Client: The target is a Rho termination factor N-terminal domain-containing protein from Bacillota.

Target sequence: MKGNLDTKQLESMKKADLQALARELGVSDEGTIKEIAARCAAVEVDVPDESELTEEDKELAREAEAEQAKQEKRQQENKPGEGKARVKVLERYLDKRLNQIKEPGEVFITDKERAEVLAGKELVKIVE

Starting binder: GKPINFYIEVTFLGLKISPKFRKLARKIARRIARRLNKKKTRRAGRRAARLVRRRFKKYPGVRVTLYFYDDDGDYDKNFPKIV

Predicted structure:
């Protein structure tokens, strides 16, 4: 899908990042942020859209979804009250055991001991 | 030495990205990273990052960030924020 970059986002970038993008697009990186952003925004580019995903992309996404579903099934087999706790994420962090970045507002189930460690660091709160 | 894990994050500078596509890109990057994280080496992490970059290279402003972390402990909150 063809389109243009968003001028407002471009103008909010650090100048060095915008200059690198300008060079990537084949336009001059000289001048003010506003001037560079205008040149970048004039270039027609490929814009990501679901219709441009290959079958391999869709397969990879399905495999990731299947892995998540398998993990959720195992969590159901280890319901809260059997040494597990439900937690809600308060701050963005990398969960080393899940190999995942957890974003604020996410809810997941983990061991009570682990939940207490994370809650003690104010990364999550234990919910009912 | 201890095994080392890695995580790959993809961001798109200057582009309007639908929430659905952003979620799909994250899943793709995570799956590639997990496929290669069996050996838990820095080399595997760099290879995974290259594969993710290649997959999204047609989009200008794509940035692929590779993070390494050990298996000790439960979390890492010194994770840099990506703008």
């Amino acid at each position: 899908m063809k389109g243009n970059l968003d001028t407002k986002q471009l103008e909010s970038m650090k100048k060095a990042d915008l200059q690198a993008l300008a060079r990537e697009l084949g336009v001059s990186d000289e001048g003010t942020i506003k001037e560079i952003a205008a040149r970048c925004a004039a270039v027609e580019v490929d814009v990501p859209d679901e219709s441009e995903l290959t079958e391999e992309d869709k397969e990879l996404a399905r495999e990731a979804e299947a892995e998540q579903a398998k993990q959720e099934k195992r969590q159901q087999e280890n319901k809260p009250g059997e040494g597990k706790a439900r937690v809600k994420v308060l701050e963005r962090y990398l969960d080393k055991r899940l190999n995942q970045i957890k974003e604020p507002g996410e809810v997941f189930i983990t061991d009570k001991e682990r939940a207490e460690v994370l809650a003690g660091k104010e990364l999550v709160k234990i919910v009912e | 030495g201890k095994p080392i894990n890695f995580y790959i994050e993809v961001t798109f500078l200057g582009l309007k990205i639908s929430p659905k596509f952003r979620k799909l890109a994250r899943k793709i990057a995570r799956r590639i990273a997990r496929r290669l994280n069996k050996k838990k080496t820095r080399r595997a992490g760099r290879r995974a990052a290259r594969l993710v970059r290649r997959r999204f290279k047609k989009y200008p402003g794509v940035r692929v960030t590779l993070y390494f972390y050990d298996d000790d402990g439960d979390y890492d909150k010194n994770f840099p924020k990506i703008v």

Consultant: Every structure and binding effect I describe is a computed prediction, not a measurement.

Client: Binder Phe21, in the first helix, rests against target Pro48, Asp49 and Leu53. Binder loop residue Tyr59 touches target Asp46, Val47 and Pro48 and hydrogen-bonds to Glu52. With Phe21Ile and Tyr59Val, should we expect improvement?

Consultant: No, expect a decline. The complex cannot be placed reliably, so the new contacts are unknown. Losing aromatic surface may be the cause, but neither change can be blamed individually.

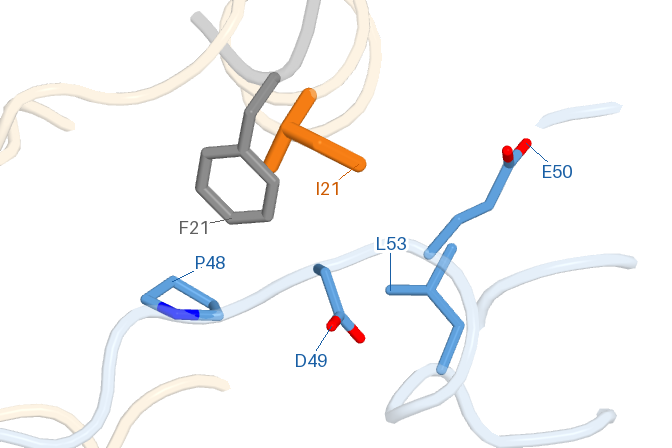
Phe21Ile with target Pro48, Asp49, Glu50 and Leu53; in close-ups the old side chain is gray, the new one orange and the target blue. The close-ups each come from a single predicted structure, whose polar contacts are dashed; only those that persist from model to model count as bonds in the text.

Client: What's the verdict on Tyr59Trp alone, at that same site beside target Pro48?

Consultant: Favorable: stronger predicted binding, making this the template. Tryptophan keeps target Asp46, Pro48 and the Glu52 hydrogen bond, and trades Val47 for packing against Glu52. Its larger ring probably covers this loop better while still donating a hydrogen bond.

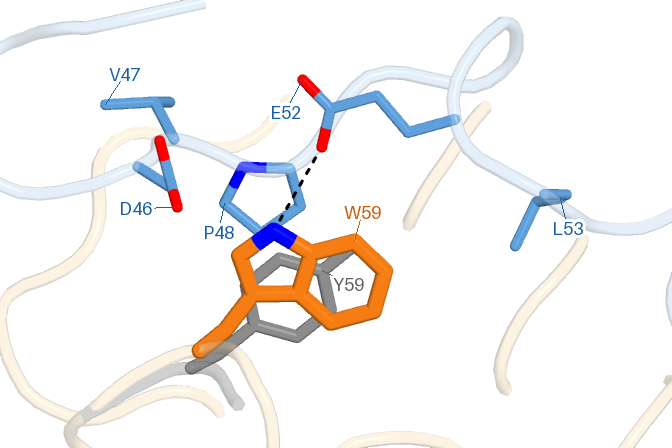
Tyr59Trp with target Asp46, Val47, Pro48, Glu52 and Leu53.

Client: Binder Tyr7, on the first strand, contacts target Leu94, Asn99, Gln100 and Ile101, while Arg26, in the first helix, grazes target Glu103. Is the Tyr7Phe, Arg26Leu design a better binder?

Consultant: No, they're predicted to be on par, so the template stays. Phenylalanine loses only target Leu94, and leucine makes no lasting contact. Neither the hydroxyl nor the charge seems essential here.

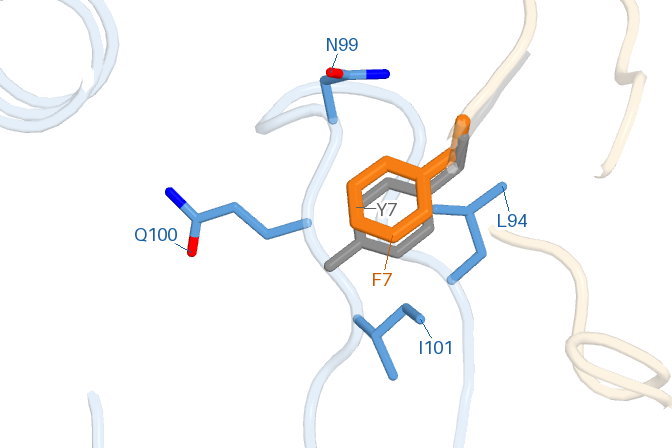
Tyr7Phe with target Leu94, Asn99, Gln100 and Ile101.

Client: Binder Lys20, in the first helix, lies against target Glu50 and forms a salt bridge with it. True or false: Lys20Trp binds less tightly than the template.

Consultant: True, as modelled. Tryptophan touches target Glu50 and Leu53, but the salt bridge goes, and binder Phe21 loses Asp49 and Leu53. The ring may compete with its neighbor for that surface.

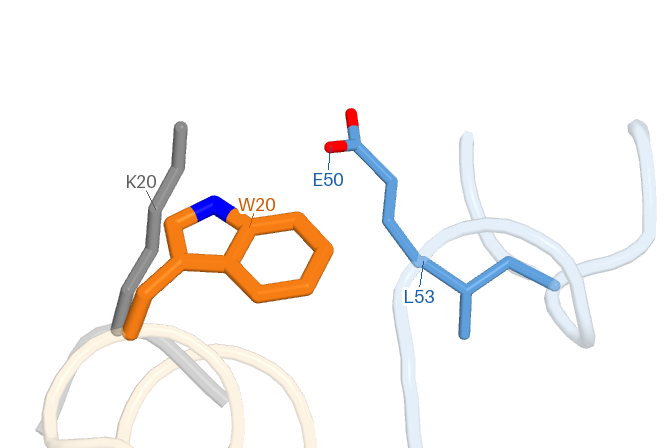
Lys20Trp with target Glu50 and Leu53.

Client: On the second strand, binder Tyr69 contacts target Leu94 and Lys96 and hydrogen-bonds to Asn99. How does Tyr69Arg alter the interaction?

Consultant: The predicted interaction is diminished. Arginine touches target Lys96 and bonds to its backbone, but gives up Leu94 and Asn99. It probably cannot replace a ring that combines nonpolar packing with a well-placed hydroxyl.

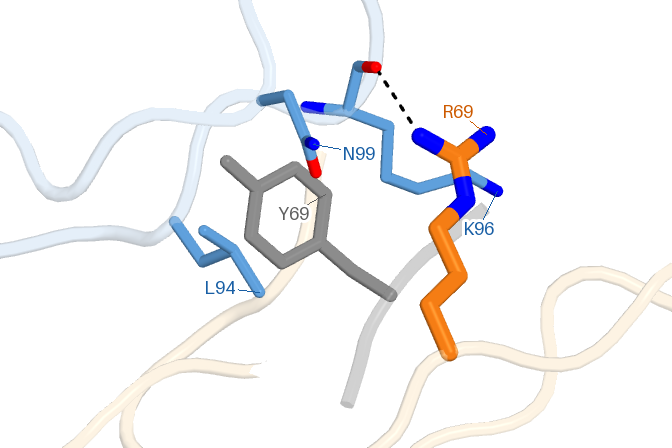
Tyr69Arg with target Leu94, Lys96 and Asn99.

Client: In the binder's loops, Lys58 forms a salt bridge with target Glu52, and Asp76 touches target Leu94 and pairs with its backbone. Would swapping the template for Lys58Leu plus Asp76Tyr improve our hit?

Consultant: No, expect a setback. Neither new residue holds a steady contact, and binder Asp70 and Asp72 lose their links to target Lys96. The acidic loop may be displaced, though the lost Glu52 bridge could also matter.

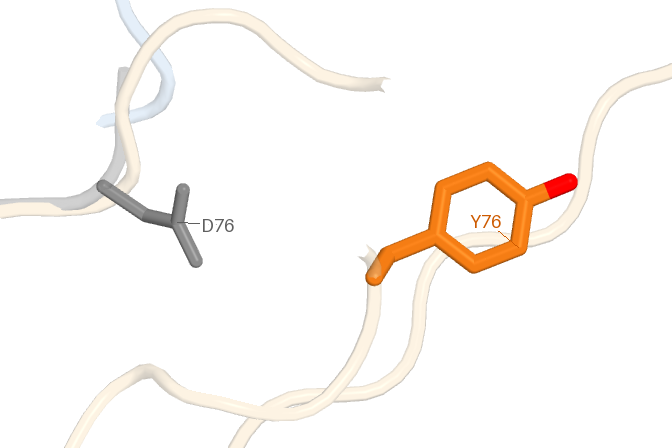
Asp76Tyr, with the old binder laid onto the new pose and no target residue close enough to draw.

Client: Back to binder Phe21, against target Pro48, Asp49 and Leu53. Should we expect Phe21Glu to improve the binder?

Consultant: No, expect a steep decline. Glutamate only brushes target Pro48 and Asp49 and loses Leu53. It likely fails both by removing a hydrophobic anchor and by bringing negative charge to an acidic stretch.

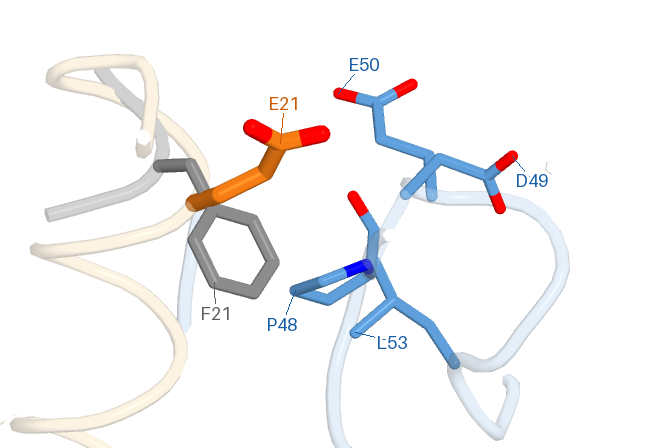
Phe21Glu with target Pro48, Asp49, Glu50 and Leu53.

Client: Binder loop residue Leu13 touches target Met13. What's the verdict on Leu13Glu?

Consultant: Indifferent: no real change is predicted, and we keep the template. Glutamate still touches the methionine, although it sits near the like charge of target Asp17. This position appears tolerant.

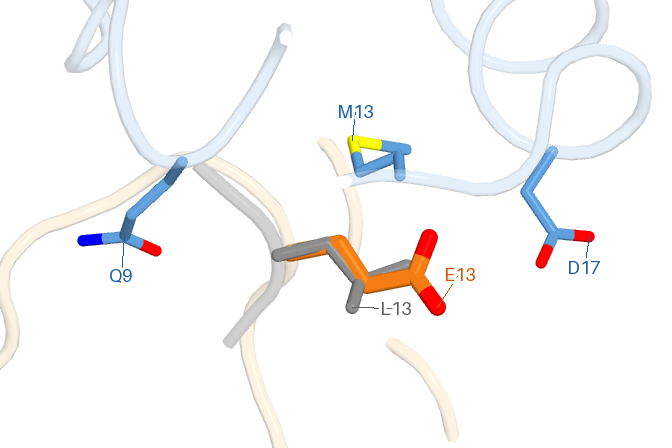
Leu13Glu with target Gln9, Met13 and Asp17.

Client: Binder Tyr69 again, which meets target Leu94, Lys96 and Asn99. Is the Tyr69Met version a better binder?

Consultant: No, it's predicted to be poorer. Methionine finds no stable contact. Since a charged and a nonpolar flexible chain both fall short, tyrosine's rigid shape and hydroxyl are probably what count.

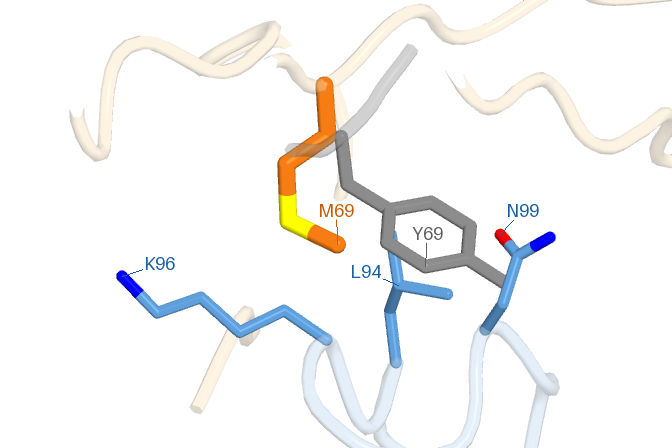
Tyr69Met with target Leu94, Lys96 and Asn99.

Client: In the template's first helix, Ile28 sits against target Leu53, Asp57 and Leu60. True or false: Ile28Met binds less tightly.

Consultant: True, according to the prediction. Methionine retains only target Asp57, and binder Arg55 loses Glu56. Being hydrophobic is apparently not enough to engage the leucines.

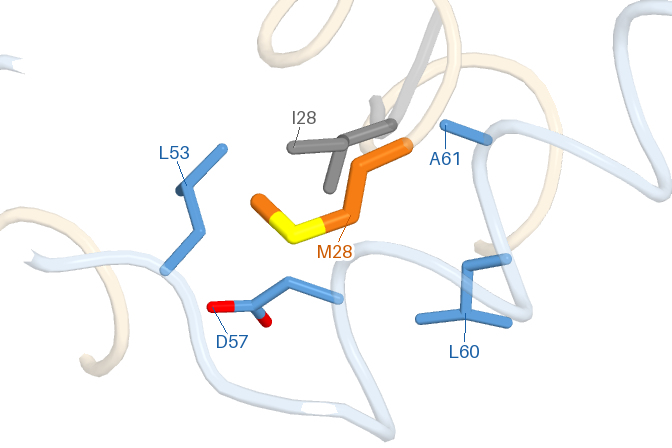
Ile28Met with target Leu53, Asp57, Leu60 and Ala61.

Client: Given that binder Ile28 also touches that acidic Asp57, how does Ile28Arg alter the interaction?

Consultant: It is diminished in the model. Arginine forms a salt bridge with target Asp57 but loses Leu53 and Leu60. The charge pair seems not to repay the lost packing.

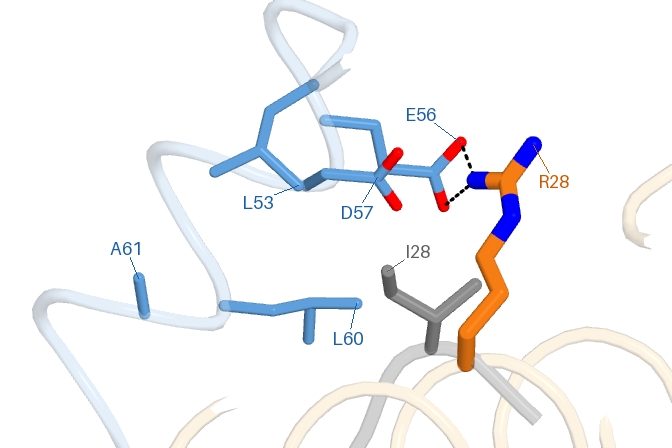
Ile28Arg with target Leu53, Glu56, Asp57, Leu60 and Ala61.

Client: Would a small residue at that site, Ile28Ser, improve our hit?

Consultant: No, a predicted setback. Serine also reaches only target Asp57. All three replacements lose the leucines, which suggests that isoleucine's branched, nonpolar shape fits them particularly well.

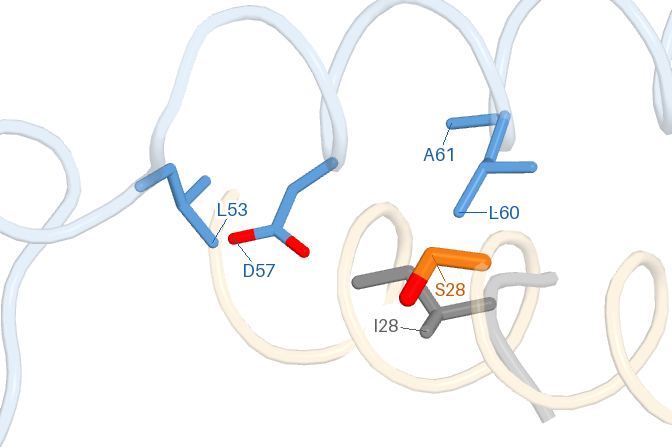
Ile28Ser with target Leu53, Asp57, Leu60 and Ala61.

Client: Binder loop residue Leu15 contacts target Leu5 and Pro48. Should we expect improvement from Leu15Tyr?

Consultant: Yes, improvement is expected, and this becomes the template. Tyrosine keeps those contacts and has a backbone hydrogen bond to target Gln9. Binder Trp59 shifts its hydrogen bond from target Glu52 to the Asp46 backbone. An aromatic ring may fill the space beside the proline better.

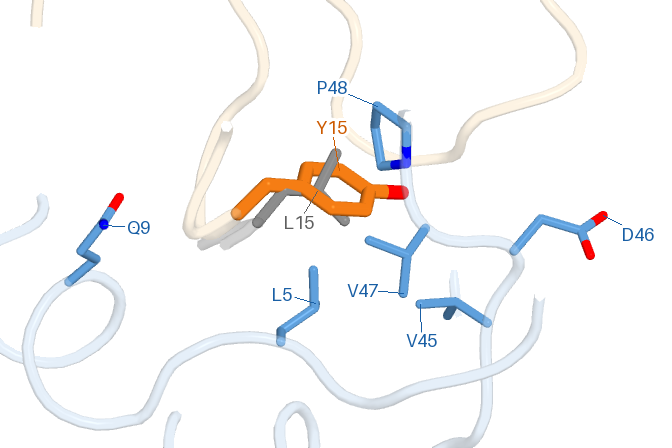
Leu15Tyr with target Leu5, Gln9, Val45, Asp46, Val47 and Pro48.

Client: Binder Arg55, in the second helix, touches target Glu56 and Leu60 and forms salt bridges with Glu56 and Asp57. Binder Arg63, on the second strand, pairs with target Glu24. What's the verdict on Arg55Met with Arg63Gln?

Consultant: Unfavorable: much weaker predicted binding. Methionine only skims target Asp57 and Leu60, and glutamine hydrogen-bonds to Asp17 instead of pairing with Glu24. Removing positive charge opposite these acids is the likely cause, though each change's share is unknown.

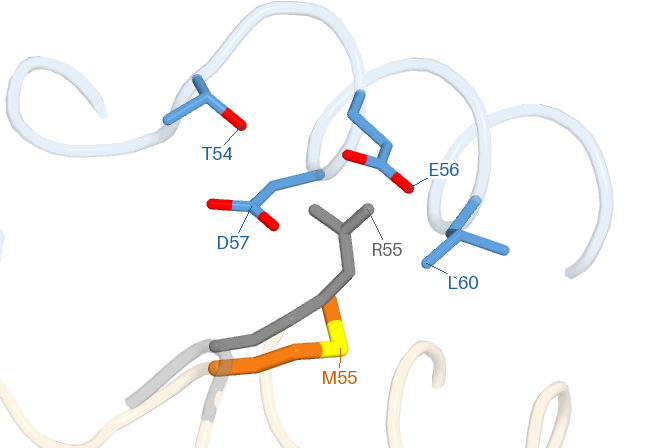
Arg55Met with target Thr54, Glu56, Asp57 and Leu60.

Client: Binder loop residue Tyr75 lies against target Tyr93, Leu118, Lys121 and Leu123. Is the Tyr75Asp design a better binder?

Consultant: No, they come out on par in the prediction, so the template stands. Aspartate merely grazes target Lys96 and Lys121, and neighboring backbone bonds to Lys96 disappear. The contacts don't explain why this costs so little.

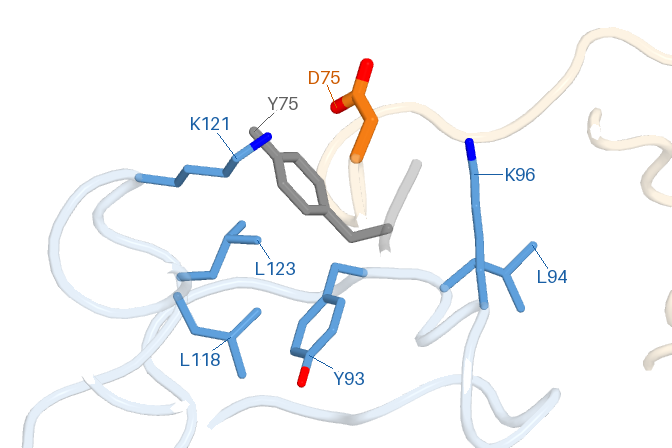
Tyr75Asp with target Tyr93, Leu94, Lys96, Leu118, Lys121 and Leu123.

Client: Binder Tyr7 still touches target Leu94, Asn99, Gln100 and Ile101. True or false: Tyr7Ala binds less tightly.

Consultant: False; predicted binding is roughly equal, and the change is not kept. Alanine retains only target Ile101, while binder Glu9 and Arg30 gain contacts there and Arg26 pairs with target Glu106. These may compensate for the ring.

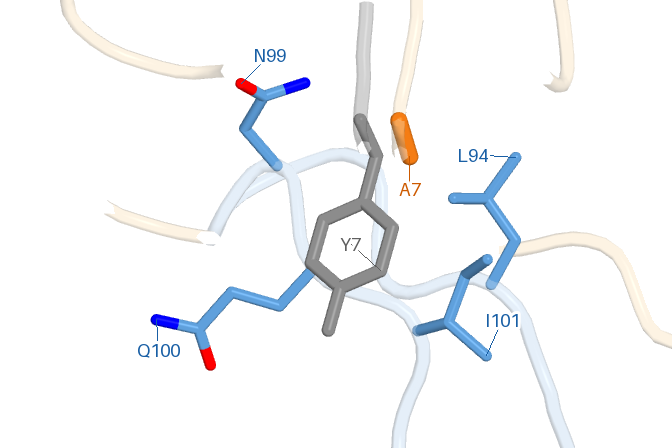
Tyr7Ala with target Leu94, Asn99, Gln100 and Ile101.

Client: Binder Phe12, on the first strand, rests against target Pro48, and binder loop residue Lys16 touches target Asp6. How do Phe12Gln and Lys16Thr together alter the interaction?

Consultant: The modelled interaction is greatly diminished. Both contacts vanish, leaving glutamine faintly touching target Gln9 and threonine Val47. Losing a ring at Pro48 is a plausible cause, but the lysine's loss may contribute too.

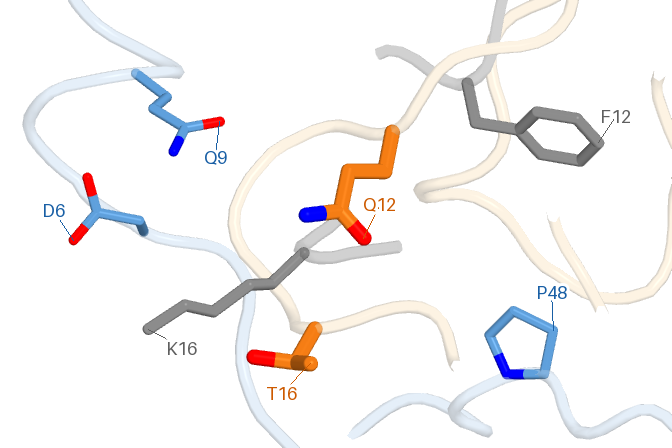
Phe12Gln and Lys16Thr with target Asp6, Gln9 and Pro48.

Client: Binder loop residue Phe79 contacts target Arg92, Tyr93, Leu94 and Ile101. Would swapping in Phe79Leu improve our hit?

Consultant: No, it's predicted to be a lateral change, so the template stays. Leucine keeps target Arg92 and Leu94, and that smaller footprint seems sufficient.

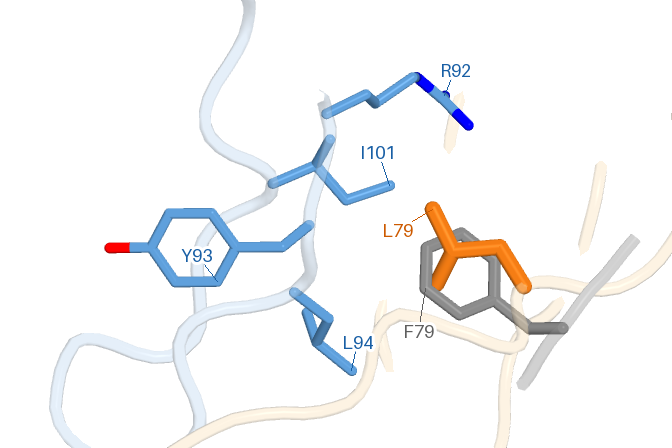
Phe79Leu with target Arg92, Tyr93, Leu94 and Ile101.

Client: In the first helix, binder Lys27 touches target Ala61, Ala64 and Glu65, with a salt bridge to Glu65. Binder Arg30 hydrogen-bonds to target Gln71 and the Leu98 backbone. Should we expect improvement from Lys27Leu with Arg30Tyr?

Consultant: Yes, a large improvement is expected, and both changes are kept. Leucine preserves the packing, while binder Lys23 takes over the Glu65 salt bridge. Tyrosine keeps the Gln71 bond and lies against target Ala64, Glu67, Gln68 and Gln100. Covering this alanine-rich helix face with nonpolar surface probably helps, though neither change can be credited alone.

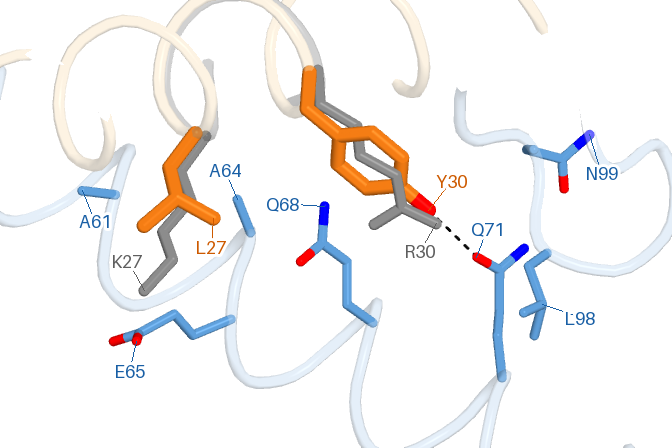
Arg30Tyr and Lys27Leu with target Ala61, Ala64, Glu65, Gln68, Gln71, Leu98 and Asn99.

Client: Which design is best overall?

Consultant: That one, carrying Leu15Tyr, Lys27Leu, Arg30Tyr and Tyr59Trp. It is predicted to bind far better than the start, with a confidently modelled interface.

Final binder: GKPINFYIEVTFLGYKISPKFRKLARLIAYRIARRLNKKKTRRAGRRAARLVRRRFKKWPGVRVTLYFYDDDGDYDKNFPKIV

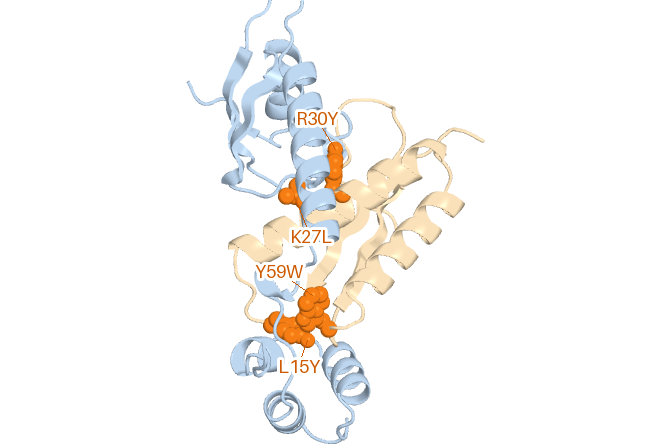
The final complex, with the target pale blue, the binder pale orange and side chains that differ from the start as orange spheres.

Client: What does this target want from a binder?

Consultant: The predictions favor aromatic rings around target Pro48: binder Tyr15, Phe21, Trp59 and probably Phe12. Along the target helix from Leu53 to Gln71, they favor binder Ile28 against the leucines and the Leu27 and Tyr30 pair over the alanines. Binder Tyr69 suits target Leu94, Lys96 and Asn99.

They also favor positive charge facing the target's acids, at binder Lys20 and probably Arg55 or Arg63, although those arginines were only changed together. Binder positions 7, 13, 75 and 79 tolerate the replacements tried, so a contact alone does not make a residue essential.

The predictions argue against an acid at binder position 21, a bulky ring at 20, flexible chains at 69, and trading the close nonpolar fit at 28 for a salt bridge.